Designing a minibinder for the Sis1 J domain

The starting design is an 80-residue minibinder that lays two helices against the J domain of Sis1 from Saccharomyces cerevisiae. All structures and outcomes here come from model predictions, not from experiments.

Target: ETKLYDLLGVSPSANEQELKKGYRKAALKYHPDKPTGDTEKFKEISEAFEILNDPQKREIYDQYGLE

Starting design: SMNVDNKPPEEMTDEELAFAEKQTEGYLVQFKQFLREFEEEFANGEGADDIEIYIEKSKMMIRRIERKLRRIRELRRLRQ

Predicted starting complex, target first:
């Protein structure tokens, strides 16, 4: 399952720096106050980063998915 | 579970304005931190070829957030 990586626009093999950069780029793209923004996508991106930027949560996600 | 996204501040209730002020302040802190991080990458020579574009995008987003926050605070002051 690669849904969270896809939300951040990064590889499943992304390192910490790549995850952080992907997160910042995605957050800028979808911010709710932009005409092209998307509140739901913005929240999903924030949640994806919370999971993937924590090594323990990332390991669980890589093994079990969002369950 | 108050939803003020894409709602003009002029249409918000007093309770919604208070929530939006805190939410918008949070976004401002967040995006100022994004700008600092991009600028550090640029200064260190670590940024990708497009880093200057993201610095500009961050500054533009910060200005948009600041304008919204000023309007929210103005409305709250006028309604007191």
């Amino acid at each position: 399952e690669t849904k969270l990586y896809d939300l951040l626009g990064v590889s499943p093999s992304a390192n910490e720096q790549e995850l952080k950069k992907g997160y910042r780029k995605a957050a800028l793209k979808y911010h709710p106050d932009k005409p092209t923004g998307d509140t739901e996508k913005f929240k999903e991106i924030s949640e994806a980063f919370e999971i993937l930027n924590d090594p323990q949560k990332r390991e669980i996600y890589d093994q079990y998915g969002l369950e | 579970s108050m939803n003020v996204d894409n709602k003009p501040p002029e249409e918000m209730t007093d309770e919604e304005l208070a929530f939006a002020e805190k939410q918008t302040e949070g976004y401002l802190v967040q995006f100022k931190q994004f700008l600092r991080e991009f600028e550090e990458e640029f200064a260190n020579g670590e940024g990708a070829d497009d880093i200057e574009i993201y610095i500009e995008k961050s500054k533009m987003m910060i200005r948009r957030i600041e304008r919204k926050l000023r309007r929210i605070r103005e409305l709250r002051r006028l309604r007191q």

The binder's first helix sets Tyr27, Phe31, Phe34 and Phe38 against a patch formed by target Tyr23, Arg24, Ala27, Leu28, His31 and Phe42. At one end, binder Glu37, Glu41 and Asp50 pair with the basic cluster of target Lys21, Arg24 and Lys25. At the other, the second helix meets the target loop running from His31 to Lys34. Each design modifies the reference, meaning the best design so far, and changes always name binder residues.

Design 1 combines p.Gln30Phe, p.Phe42Leu, p.Met61Leu and p.Glu66Arg. In the reference, Gln30 hydrogen-bonds to target Tyr23, Met61 lies against target Leu28, His31 and Lys34, and the other two make no lasting contact. The predicted outcome is a large loss of affinity. The binder shifts, Phe30 meets target Phe42, and Leu61 retains only target His31. The lost hydrogen bond and thinner packing may both contribute.

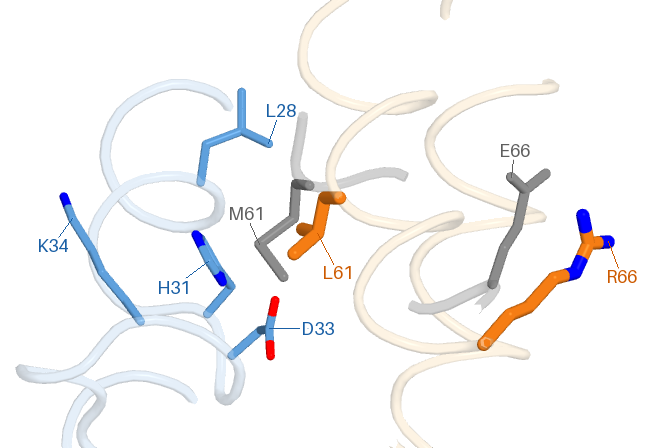
Changes p.Met61Leu and p.Glu66Arg, with old side chains in gray, new ones in orange, and target Leu28, His31, Asp33 and Lys34 in blue. The close-ups each come from a single predicted structure, whose polar contacts are dashed; some don't hold up in repeat predictions, and the text doesn't count them.

Design 2 makes p.Phe38Trp and p.Met61Phe. Phe38 rests on target Arg24 and Leu28, while Met61 spans target Leu28 and the loop. Predicted binding improves greatly, and this becomes the reference. Trp38 lies along target Lys21, Arg24 and Lys25, and Phe61 adds target Asp33 to the methionine's partners. Broad rings probably cover the loop and the aliphatic stems of the basic residues more fully, though neither change is tested alone.

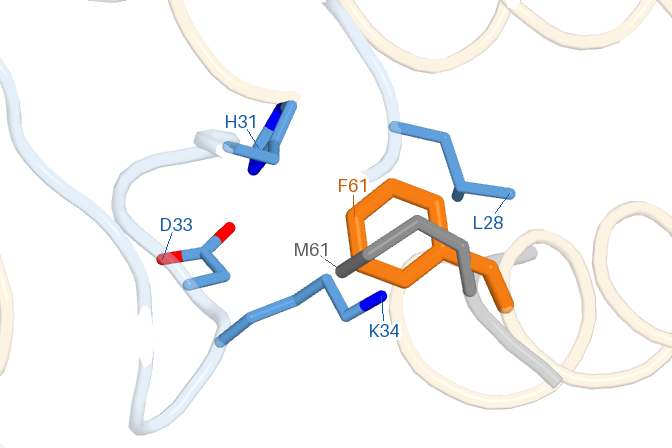
Change p.Met61Phe beside target Leu28, His31, Asp33 and Lys34.

Design 3 carries p.Tyr27Asp, p.Gln33Arg, p.Phe34Ile and p.Ala48Glu. Tyr27 touches target His31 and Phe42, Phe34 covers target Tyr23, Arg24 and Ala27, and the others have no regular partner. The complex is predicted to be much looser than with the reference. Asp27 hydrogen-bonds to target His31 but sits near the similarly charged target Asp33, and Ile34 reaches only target Arg24. Glu48 pairs with target Lys25, which loses its bridge to binder Asp50. Either reduced aromatic packing or rearranged charge pairs could be responsible.

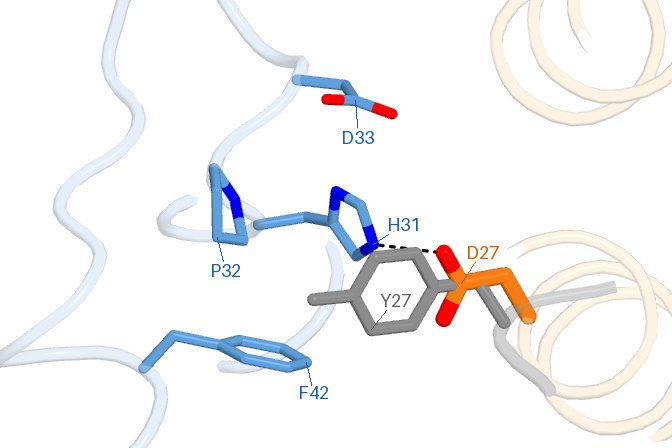
Change p.Tyr27Asp beside target His31, Pro32, Asp33 and Phe42.

Design 4 introduces p.Gln30Trp, p.Phe31Trp, p.Phe34Trp and p.Lys68Asp. The first three positions together contact target Tyr23, Arg24, Ala27, Leu28 and His31, and Lys68 forms a salt bridge with target Asp33. Modelled binding suffers badly. No reliable placement emerges, but three tryptophans may crowd the patch, and Asp68 would put an acid opposite an acid.

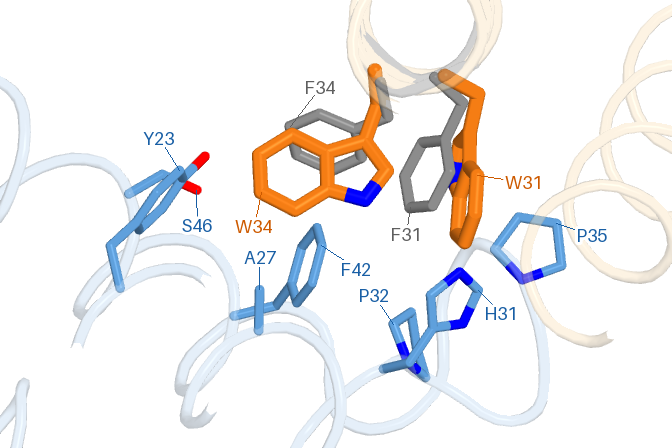
Changes p.Phe34Trp and p.Phe31Trp, with the old binder overlaid on the new pose and target residues including Tyr23, Ala27, His31 and Phe42.

Design 5 brings p.Phe31Gln, p.Trp38Gln, p.Ile51Gln and p.Tyr54Val. Phe31 sits on target Ala27, Leu28 and His31, Trp38 on the basic cluster, and Tyr54 on target Lys25 and Leu28, while Ile51 grazes target Lys21. The set is predicted to be highly detrimental to binding. The binder's position becomes uncertain, plausibly because three interface rings disappear at once.

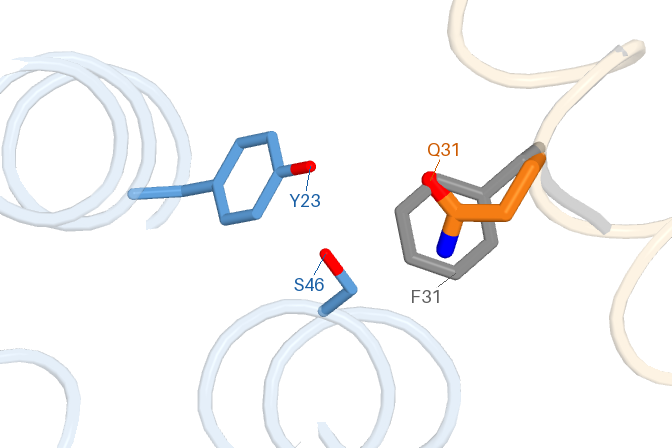
Change p.Phe31Gln with target Tyr23 and Ser46, the old binder overlaid on the new pose.

Design 6 takes just p.Tyr27Asp and p.Phe34Ile, replacing the rings over target His31 and Phe42 and over target Tyr23, Arg24 and Ala27. With these changes, the reference is expected to be roughly matched as a binder, and it stays. Asp27 again hydrogen-bonds to target His31, Ile34 touches target Arg24, and binder Phe31 now reaches target Phe42. The new contacts may offset the lost packing.

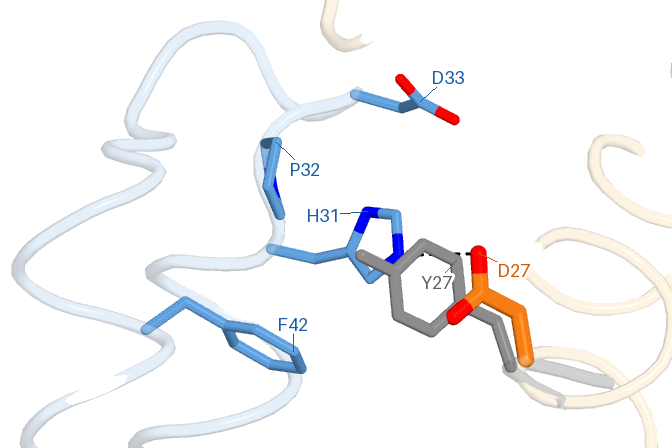
Change p.Tyr27Asp with target His31, Pro32, Asp33 and Phe42.

Design 7 takes the other half of design 3, p.Gln33Arg and p.Ala48Glu, at positions without stable target contacts. The prediction is a loss of affinity. Arg33 finds no partner, while Glu48 again takes target Lys25 from binder Asp50, and binder Trp38 trades target Lys21 for Leu28. The new salt bridge seems to disturb an existing arrangement more than it adds to it.

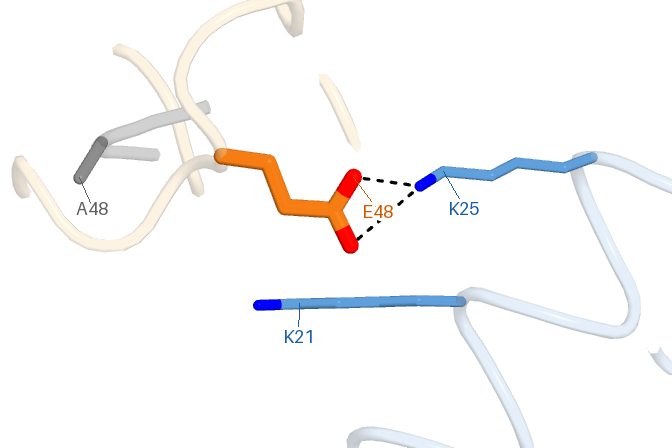
Change p.Ala48Glu beside target Lys21 and Lys25.

Design 8 pairs p.Phe34Ile with p.Ala48Glu. Phe34 covers target Tyr23, Arg24 and Ala27, whereas Ala48 sits in a loop with no consistent partner. Computed binding deteriorates sharply. There is no dependable pose to explain this, although designs 3 and 6 also suggest that Ile34 is tolerated in this reference only in some combinations.

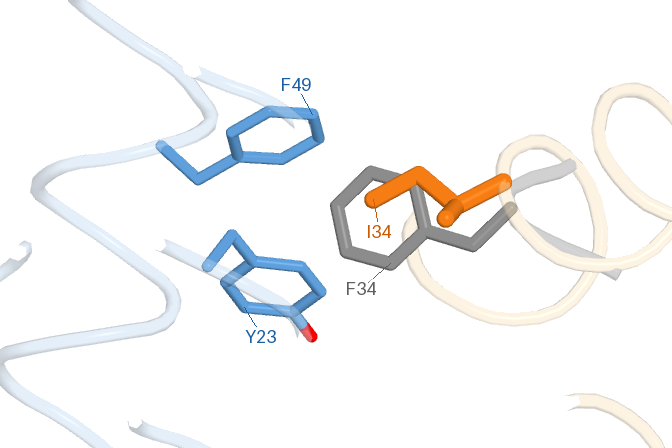
Change p.Phe34Ile with target Tyr23 and Phe49, the old binder overlaid on the new pose.

Design 9 contains p.Asp5Glu, p.Phe34Val, p.Trp38Tyr and p.Lys57Ala. Asp5 touches target Pro32 and hydrogen-bonds to target Thr39, Phe34 and Trp38 share target Arg24, and Lys57 brushes target Leu28. The modelled complex is likely far looser than with the reference. Its geometry is unresolved, but shrinking both side chains around target Arg24 may remove too much support.

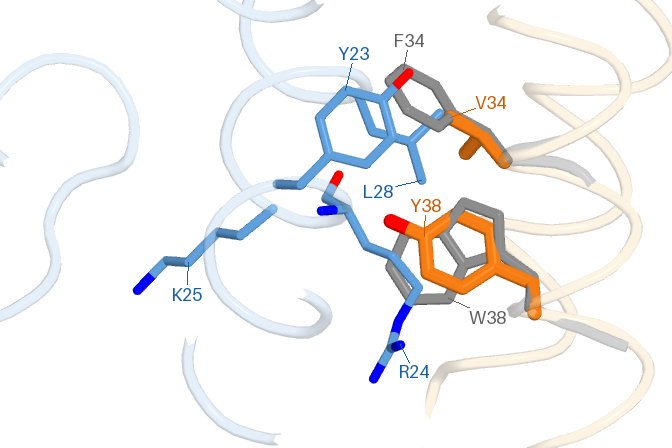
Changes p.Trp38Tyr and p.Phe34Val with target Tyr23, Arg24, Lys25 and Leu28, the old binder overlaid on the new pose.

Design 10 applies p.Tyr27Thr, p.Trp38Gln, p.Ser58Val and p.Lys68Asn. Tyr27 meets target His31 and Phe42, Trp38 covers the basic cluster, Ser58 skims target Leu28, and Lys68 pairs with target Asp33. Predicted binding suffers heavily. The binder finds no convincing position, perhaps because two rings and a salt bridge are removed together.

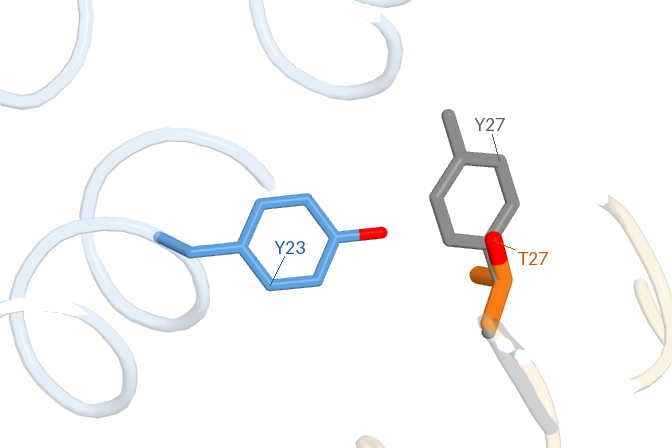
Change p.Tyr27Thr with target Tyr23, the old binder overlaid on the new pose.

Design 11 makes p.Asp5Ser, p.Gln30Phe, p.Phe34Ile and p.Trp38Met. Asp5 and Gln30 hydrogen-bond to target Thr39 and Tyr23 respectively, and the two rings lie along the target helix around Arg24. These changes are expected to be strongly detrimental to binding. The new contacts cannot be trusted, but loss of Trp38, shared with designs 5, 9 and 10, is one possible cause.

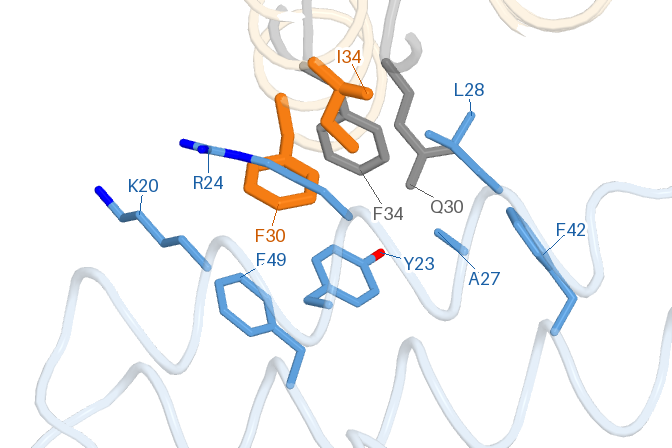
Changes p.Phe34Ile and p.Gln30Phe with target residues including Tyr23, Arg24, Ala27 and Phe42.

Design 12 combines p.Tyr27Asp, p.Gln30Leu, p.Phe34Ile and p.Ile72Val. Tyr27 and Phe34 cover parts of the central patch, Gln30 hydrogen-bonds to target Tyr23, and Ile72 makes no sustained contact. The reference is predicted to be slightly outperformed, and this design replaces it. Asp27 and Ile34 behave as in design 6, Leu30 rests against target Tyr23, and binder Arg64 touches target Asp33. Leucine against an aromatic ring is a plausible source of the gain, although its effect is not separated from that of Val72, which has no partner.

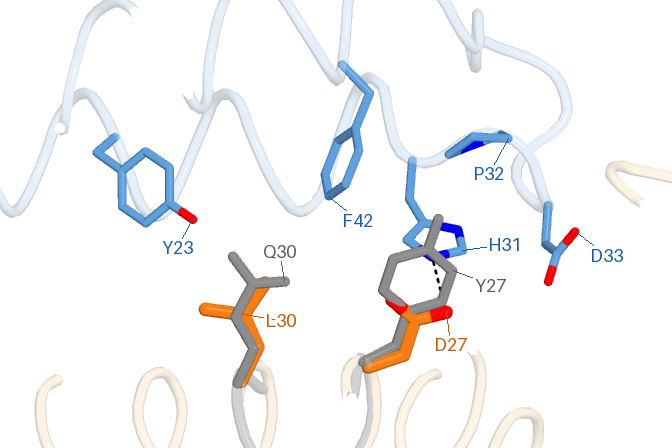
Changes p.Tyr27Asp and p.Gln30Leu with target Tyr23, His31, Pro32, Asp33 and Phe42.

Design 13 carries p.Lys32Arg, p.Gln33Arg, p.Tyr54Gln and p.Ile65Leu. Of the old residues, only Tyr54 consistently engages the target, at Lys25 and Leu28. The predicted outcome is essentially unchanged affinity, so the reference stays. Gln54 keeps target Lys25, Leu65 just reaches target Asp33, and binder Arg64 loses its contact there. A ring at binder position 54 appears dispensable in this setting.

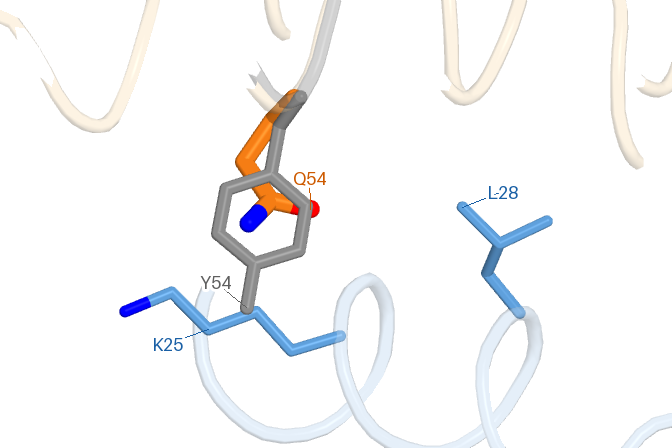
Change p.Tyr54Gln beside target Lys25 and Leu28.

Design 14 introduces p.Ile34Val and p.Lys68Asn. Ile34 leans on target Arg24, and Lys68 bridges to target Asp33. Modelled binding deteriorates greatly. No well-defined pose remains, possibly because the binder gives up both central bulk and a charge pair at the loop.

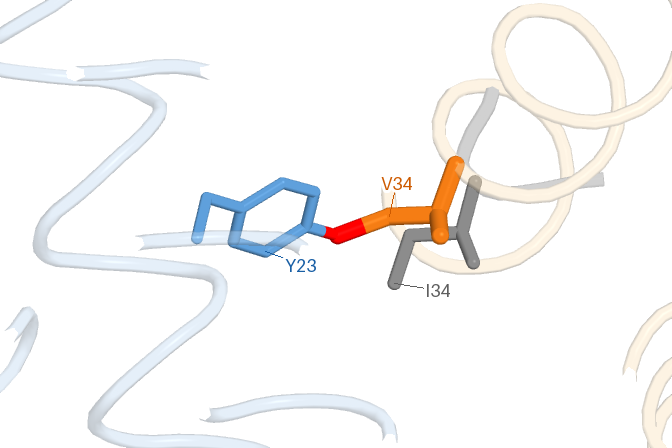
Change p.Ile34Val with target Tyr23, the old binder overlaid on the new pose.

Design 15 brings p.Glu11Asp, p.Phe19Val, p.Ala48Glu and p.Ile51Thr, all at positions lacking persistent target contacts. The complex is predicted to be slightly tighter than with the reference, and the changes are kept. Only Glu48 among them gains a partner, this time forming a salt bridge with target Lys21 and leaving target Lys25 to binder Asp50. Adding a pair without displacing one may explain the contrast with designs 3 and 7. Nearby Thr51 could permit this, but no design isolates it.

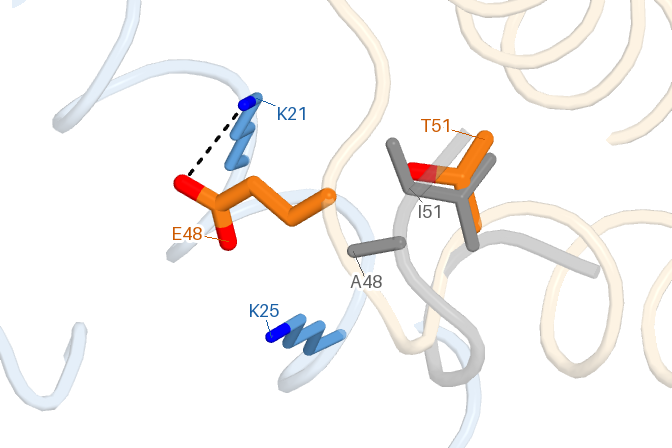
Changes p.Ala48Glu and p.Ile51Thr beside target Lys21 and Lys25.

Design 15 is the best overall and is predicted to bind far better than the start. It accumulates the changes of designs 2, 12 and 15.

Final design: SMNVDNKPPEDMTDEELAVAEKQTEGDLVLFKQILREWEEEFANGEGEDDTEIYIEKSKMFIRRIERKLRRVRELRRLRQ

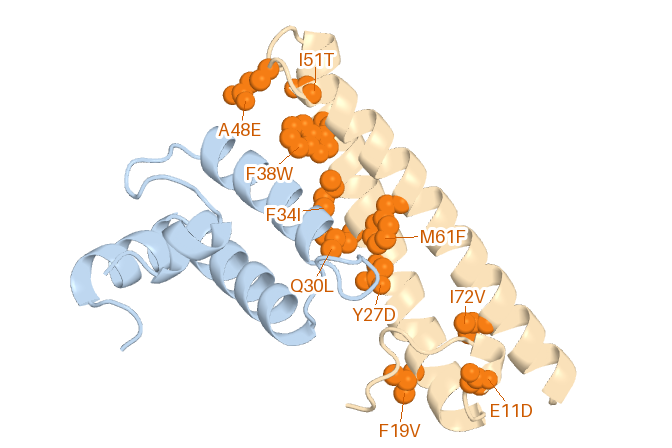
The whole final complex, with the target in pale blue, the binder in pale orange, and side chains that differ from the start as orange spheres.

For this target, the predictions favor an aromatic core on the binder: Phe31 over target Ala27, Leu28 and His31, Trp38 along the basic cluster, and Phe61 against target Leu28 and the loop. Beside it, leucine at binder position 30 suits target Tyr23, and position 34 takes phenylalanine or, in some combinations, isoleucine. Binder positions 27 and 54 can accept smaller polar residues.

Around that core, the predictions favor complementary charges, with binder acids at 37, 41, 48 and 50 facing target Lys21, Arg24 and Lys25, and binder Lys68 facing target Asp33. They disfavor replacing binder Trp38 or Lys68, shrinking position 34 to valine, loading positions 30, 31 and 34 with tryptophan, and adding an acid that displaces an existing salt bridge. Each of these cautions rests on changes made in combination.